Side chains at the interface of a minibinder and a DUF952 protein

The surface our binder covers has a hydrophobic helical patch, a neighboring cluster of histidines and other aromatic residues, and flanking stretches that offer backbone groups and charged side chains. It belongs to a DUF952 domain-containing protein from Actinomycetota, and the binder is a helical miniprotein of 64 residues.

Target sequence: MTKILHLTETESWEAAQEAGVYRQSTRGATLAEVGYIHCSSEDQLPAVASFIYADYSGELVVLELDASAISAAGIEIRFEDGGTGELFPHFYGELQTEWVRATHRATMSDGTLSVPDINNLRGTTP

Starting binder: QLTRRERQFEAGYRSLERYARALGDPELIEKALERYEKLEEKTDDFDPFEALFNFALEVIKEQQ

Predicted starting complex, target first:
Amino acid sequence: MTKILHLTETESWEAAQEAGVYRQSTRGATLAEVGYIHCSSEDQLPAVASFIYADYSGELVVLELDASAISAAGIEIRFEDGGTGELFPHFYGELQTEWVRATHRATMSDGTLSVPDINNLRGTTP
Amino acid sequence: QLTRRERQFEAGYRSLERYARALGDPELIEKALERYEKLEEKTDDFDPFEALFNFALEVIKEQQ
């Protein structure tokens, strides 16, 4: 099963944990503005991070979504493209923090995503 | 009051400005919009936010 990941700022995740719900989509864009939370597969995440967070010096976090719990709650994740044929997972709803089954600390180093705890992720190994 | 598509485009464009600044690539916006406009000429059955995101990412990958 393809892992569904979301890269966000640690401060945003901490605020979400306090509130019980996460409502951002991408850096600087909300769920309300976009209509979904923009997510990534393992092999998509390095390029997405180098694109969105190229200049970010703070702490990031990779959220690993619990696809089974989300499906059981009746929330839809759709794999959609914007015209290039590359599909990205879109989470259509507010993300309850209990639906995040693991988090991984991350940083940007010289424009490249570093996730020390998961160096063997599919997107980081041949 | 903005439509869903207009909100998505505005969010996408604002994000594209942020990406261009973060990368130090001032031409990214024009290149991504050129592709977006070509898609728009063919169909209106697409997500403006994801389209801007996808085209910007495509431009960046091609520049490597």
């Amino acid at each position: 099963m393809t892992k569904i990941l979301h890269l966000t700022e640690t401060e945003s995740w901490e605020a979400a944990q306090e509130a019980g719900v996460y409502r951002q989509s991408t850096r600087g864009a909300t769920l309300a503005e976009v209509g979904y939370i923009h997510c990534s597969s393992e092999d998509q995440l390095p390029a997405v991070a180098s694109f969105i967070y190229a200049d970010y010096s703070g702490e990031l976090v990779v959220l690993e979504l619990d696809a089974s719990a989300i499906s059981a709650a009746g929330i839809e994740i759709r794999f959609e493209d914007g015209g290039t044929g590359e599909l990205f997972p879109h989470f259509y709803g507010e993300l309850q923090t209990e639906w995040v089954r693991a988090t991984h600390r991350a940083t940007m180093s010289d424009g490249t995503l570093s996730v020390p705890d998961i160096n063997n992720l599919r997107g980081t190994t041949p | 009051q903005l439509t869903r598509r207009e909100r998505q485009f505005e969010a996408g464009y604002r994000s594209l400005e942020r990406y261009a600044r973060a990368l130090g690539d001032p031409e990214l916006i024009e290149k991504a919009l050129e592709r977006y406009e070509k898609l728009e000429e063919k169909t209106d059955d697409f997500d403006p936010f994801e389209a801007l995101f996808n085209f910007a990412l495509e431009v960046i990958k091609e520049q490597q």

At the outset, the binder's first helix runs past target R27, E33 and V34 to the helical patch around target F51. Its third helix shares that patch and also meets target H38, F88, H90 and the loop around G82. All structures and binding effects here are computed, not measured, and may be mistaken. Each variant is made from the best design so far, which we call the template, and is compared with it.

1. We begin with F53V, in the binder's third helix, where the phenylalanine lies against target H38, V48, F51, I52 and F88. Predicted binding is improved, and this variant becomes the template. Valine keeps only target F51, and the binder shifts. Binder R4, R7 and S15 now reach target G35, E33 and F51, respectively, while some contacts go, including the salt bridge from binder R14 to target E33. The benefit may come from the new seating more than from valine itself.

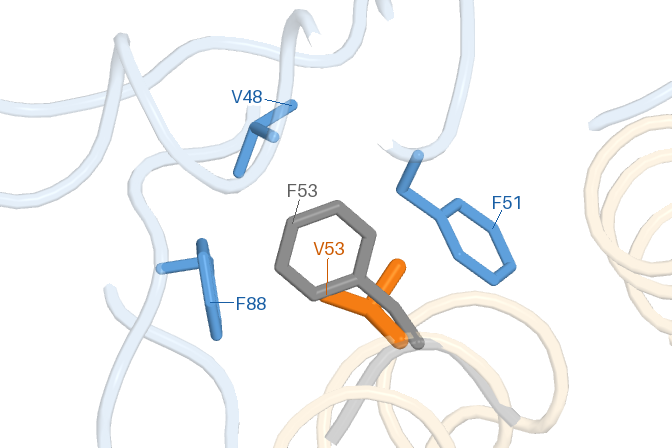
F53V near target V48, F51 and F88, with the old binder laid onto the new pose, the old side chain gray, the new one orange and target residues blue. Here and below, any dashes link polar atoms that lie close in one sampled model; the discussion ignores those that don't recur across predictions.

2. In the first helix, Q8T replaces a glutamine that hydrogen-bonds to the backbone of target V34 and touches both V34 and Y36. The variant outperforms the template in silico, so we carry T8 forward with V53. Threonine simply rests on target V34, and binder F49 gains contact with target F51. A compact side chain may fit here well enough to outweigh the lost hydrogen bond.

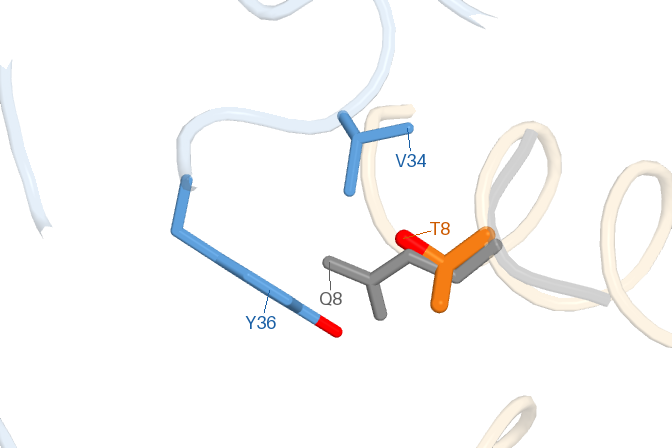
Q8T beside target V34 and Y36.

3. Now consider E50Y in the third helix. The glutamate hydrogen-bonds to target H38 and H90 and lies against F88 and H90. Predicted binding is essentially unchanged, and the template stays. Tyrosine contacts target H38, V48 and F88, with hydrogen bonds to target S40 and the C39 backbone. One set of interactions seems to be traded for another of similar worth.

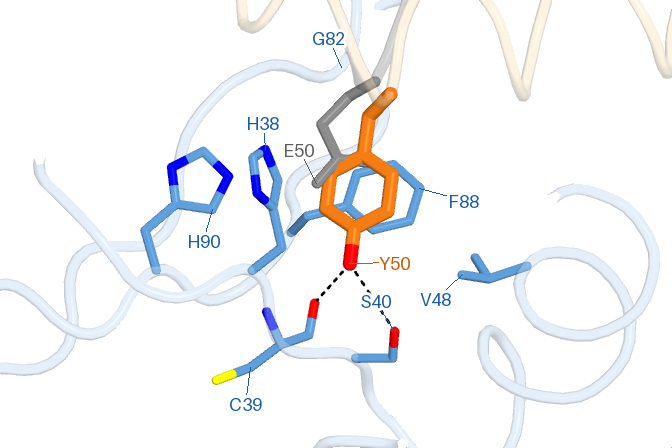
E50Y among target H38, C39, S40, V48, F88 and H90.

4. Farther along that helix, L57M changes a leucine that touches target A47. The two designs perform about equally in silico, so leucine remains. Methionine reaches target F51 as well as A47, but the cost of ordering a more flexible chain may cancel the added contact.

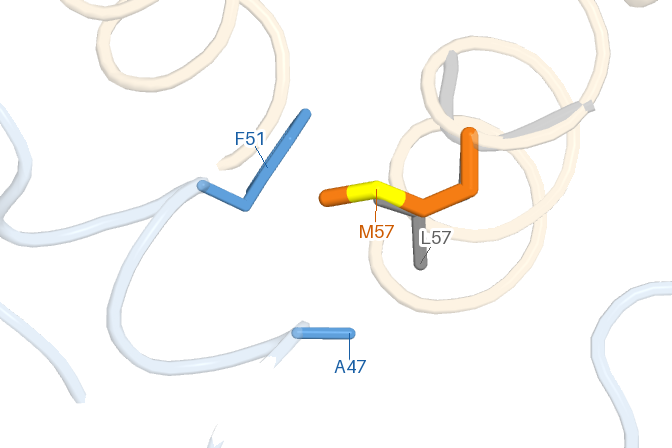
L57M with target A47 and F51.

5. With L16Y we alter a first-helix leucine that leans on target F51. Predicted binding is much weaker. Tyrosine still meets that ring, and binder I60 gains target A47, S50 and F51, but binder R18 loses target D55, and binder Y19 and A22 lose target A54. The bulkier residue probably levers this end of the helix away from its partners.

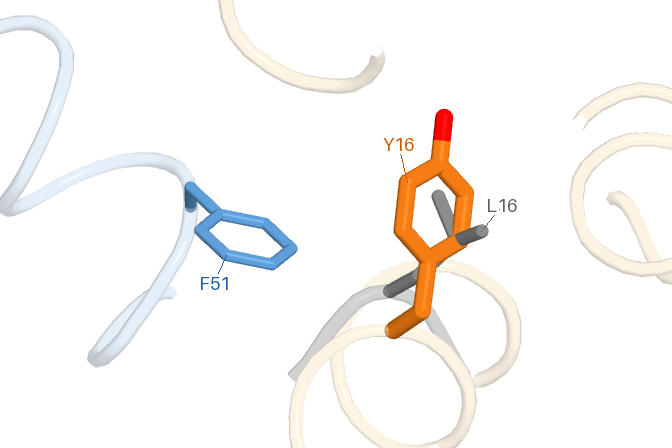
L16Y next to target F51.

6. One turn along, Y19V replaces a tyrosine that covers target S50, F51 and A54. This variant underperforms by a wide margin in silico. Valine retains target F51 and A54 but no longer reaches S50, which suggests that a short, branched side chain cannot supply the broad cover of a ring.

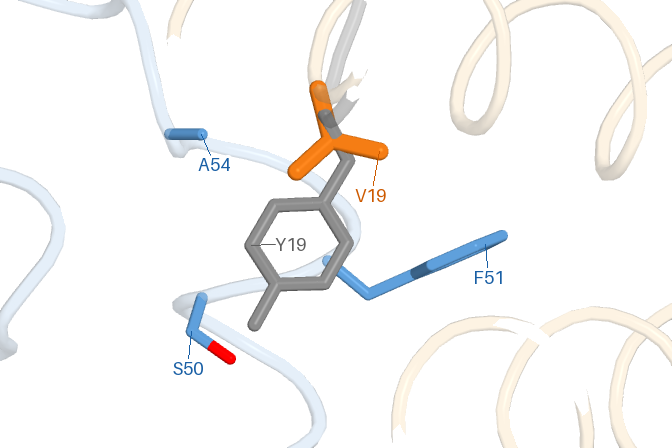
Y19V facing target S50, F51 and A54.

7. F46K lies in the loop before the binder's third helix, where phenylalanine only grazes target D81, G82 and G83. Predicted binding is about the same, and we keep the template. Lysine forms a salt bridge with target D81 and contacts G83, while binder F55 picks up target T84. Salt bridges near solvent often return little more than the cost of shedding water, which could apply here.

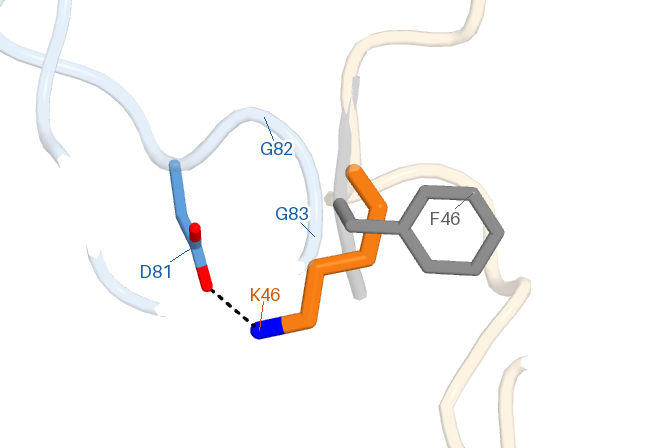
F46K alongside target D81, G82 and G83.

8. Near the end of the first helix, A22V enlarges an alanine that touches target A54. The replacement leaves predicted binding effectively unchanged and is not kept. Valine adds target D55, though a nonpolar group presumably gains little beside a charged residue.

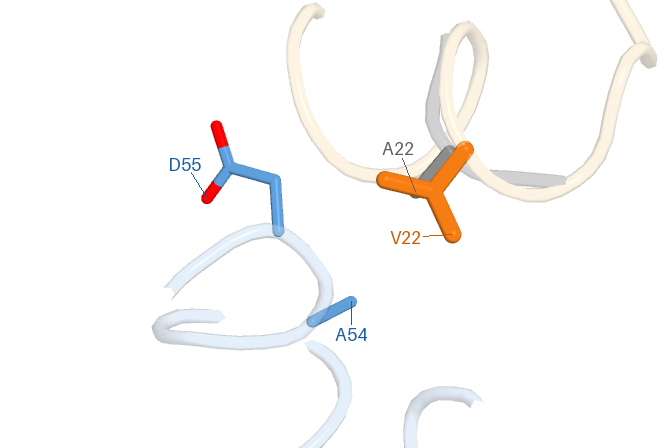
A22V near target A54 and D55.

9. We return to binder position 8 with T8Y, where threonine sits against target V34. Predicted binding is sharply reduced. Tyrosine touches target V34 and Y36, and binder E50 gains target G82, but binder R4 loses target G35. Both glutamine and tyrosine reach target Y36 and both rank below threonine, so extra length here may hinder the seating of nearby residues.

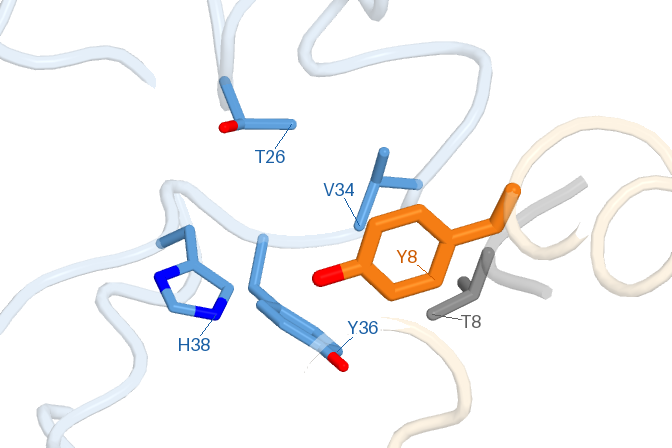
T8Y with target T26, V34, Y36 and H38.

10. A22R puts a long, positive side chain in place of the first-helix alanine next to target A54. In silico, it underperforms the template. Arginine keeps that contact and extends to target D110 without a salt bridge. Since valine is tolerated, the penalty may lie in confining a flexible, charged group for little return.

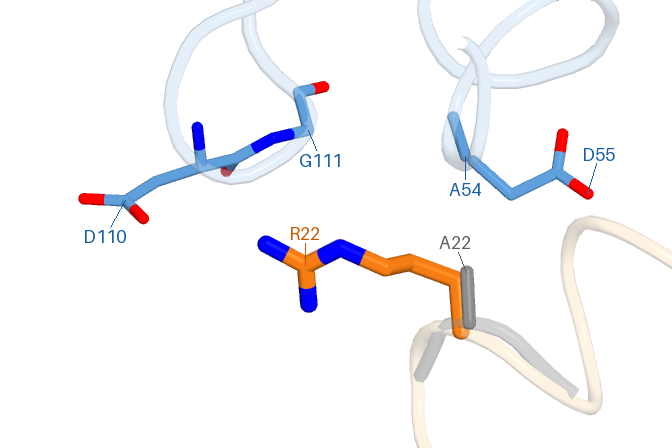
A22R with target A54, D55, D110 and G111.

11. Midway along the first helix, R14M removes an arginine that, in the template, just brushes target G28. The variant has far weaker predicted binding. Methionine finds no lasting partner on the target, binder R4 loses target V34, and binder R18 loses target D55. The arginine's own contacts do not explain so large an effect, although its charge might matter at longer range.

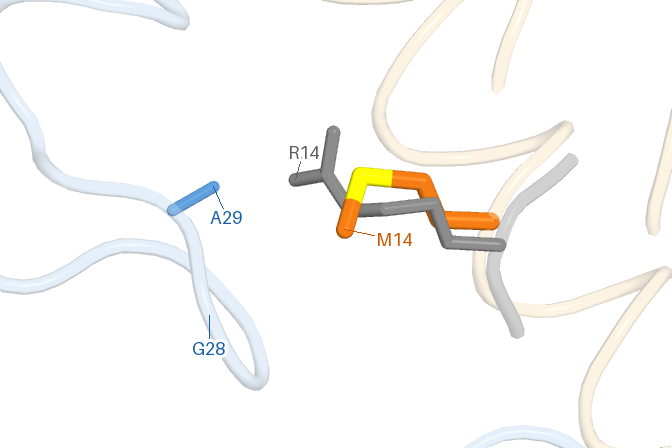
R14M near target G28 and A29.

12. Next door, S15L replaces a small serine tucked against target F51. Predicted binding is greatly reduced. Leucine gives up that contact and merely skims target R27. Binder R4 loses target V34 and G35, and binder R18 loses target D55, even as the third helix gains contacts with target G82 and F51. Leucine is probably too large to let the first helix lie close.

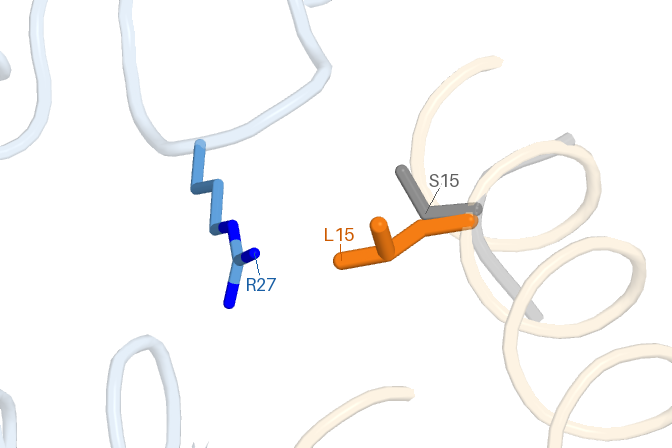
S15L near target R27, with the old binder laid onto the new pose.

13. E50L takes us back to the third-helix glutamate, with its hydrogen bonds to target H38 and H90 and its contact with F88. Here predicted binding is weaker than the template's. Leucine touches target H38, G82 and F88, but its side chain cannot hydrogen-bond, and nonpolar contact apparently does not make up the difference.

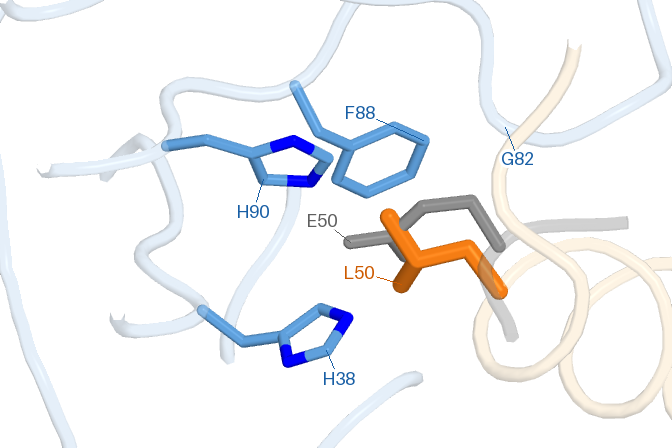
E50L among target H38, G82, F88 and H90.

14. E50M exchanges that same partner of target H38, F88 and H90 for methionine. The variant underperforms heavily in silico. Methionine contacts target H38 and F88. Binder D47 gains a hydrogen bond to target H90 and binder F55 meets target T84, but binder A22 and F49 lose target A54 and F51, respectively. Taken with leucine and tyrosine, this suggests that the site prefers a side chain able to hydrogen-bond as well as fill space.

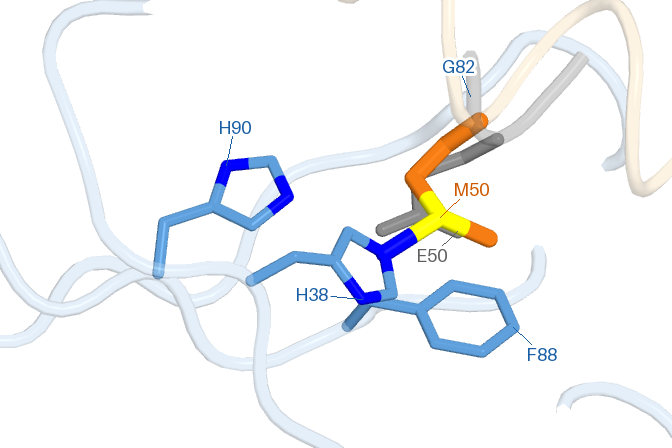
E50M among target H38, G82, F88 and H90.

15. In the first helix, G12F adds a ring where glycine makes only glancing contact with target F51. Predicted binding is far weaker. The variant cannot be placed reliably on the target, so we have no new contacts to interpret. Plausibly, the absence of a side chain is what lets the helix approach.

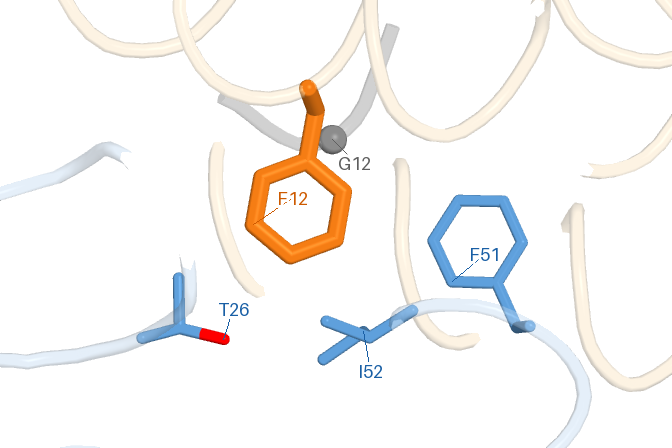
G12F with target T26, F51 and I52.

16. R18M changes a first-helix arginine that contacts target R27 and D55, with its positive charge close to that of R27. Against the template, predicted binding is severely reduced, and the modelled complex has no dependable arrangement. Whatever repulsion the arginine suffers, its reach and its charge near the acidic target D55 may matter more, though that remains uncertain.

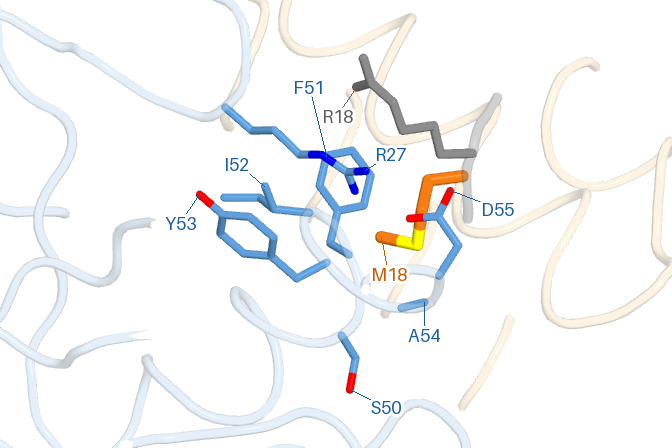
R18M laid onto the earlier design's pose, with target R27 and the stretch from S50 to D55.

17. E50Y/V53F makes two replacements in the third helix. In the template, the glutamate hydrogen-bonds to target H38 and H90 and touches F88, while the valine contacts target F51. Predicted binding is stronger, and both replacements are kept. Tyrosine lies against target H38, V48 and F88 and hydrogen-bonds to the C39 backbone, while phenylalanine spans target A47, V48, F51 and F88. Binder R4 gains a hydrogen bond to the backbone of target A32, and binder F55 meets target T84. Binder Y19 and A22 release target A54, and binder L57 releases target A47. E50Y alone is neutral, and valine outranks phenylalanine in the starting background, so the gain probably depends on context, perhaps on the two rings fitting together around target V48 and F88.

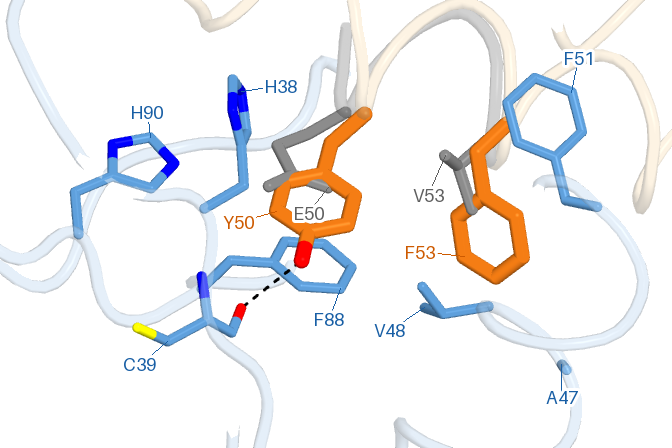
E50Y/V53F with target H38, C39, A47, V48, F51, F88 and H90.

Variant 17 is the best of the series, and its predicted binding is much stronger than that of the start. Because position 53 returns to phenylalanine, the net difference is just Q8T/E50Y.

Final binder: QLTRRERTFEAGYRSLERYARALGDPELIEKALERYEKLEEKTDDFDPFYALFNFALEVIKEQQ

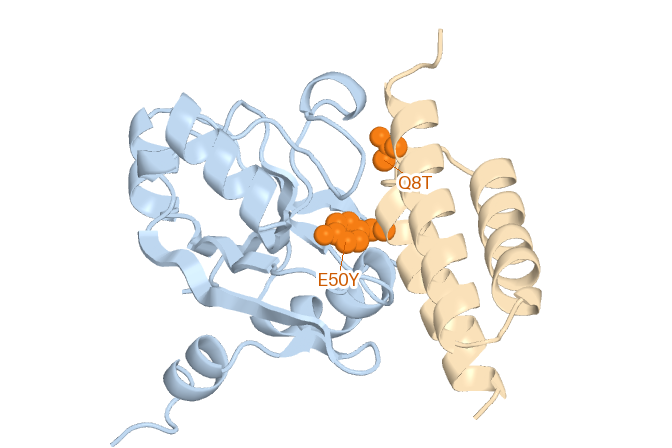
The whole final complex, with the target pale blue, the binder pale orange and the side chains that differ from the start as orange spheres.

So what does this target want? The predictions favor an aromatic face on the binder's third helix, where F49, Y50 and F53 together cover target H38, V48, F51 and F88. Binder position 50 does best with a side chain that can hydrogen-bond, especially tyrosine paired with F53. Around that core, binder D47 hydrogen-bonds to target Y36 and H38, and binder A51 and N54 hold the target's G82 loop, although these positions, like 49, are never varied.

On the first helix, the predictions favor a close fit: compact threonine at 8 against target V34, very small residues at 12 and 15, leucine at 16 and a broad ring at 19 against target F51, and arginines at 14 and 18. They disfavor added bulk at 8, 12, 15 or 16, a short side chain at 19, methionine in place of either arginine, arginine at 22, and a purely nonpolar residue at 50. Valine at 22, lysine at 46 and methionine at 57 are tolerated, but their extra contacts bring no predicted gain.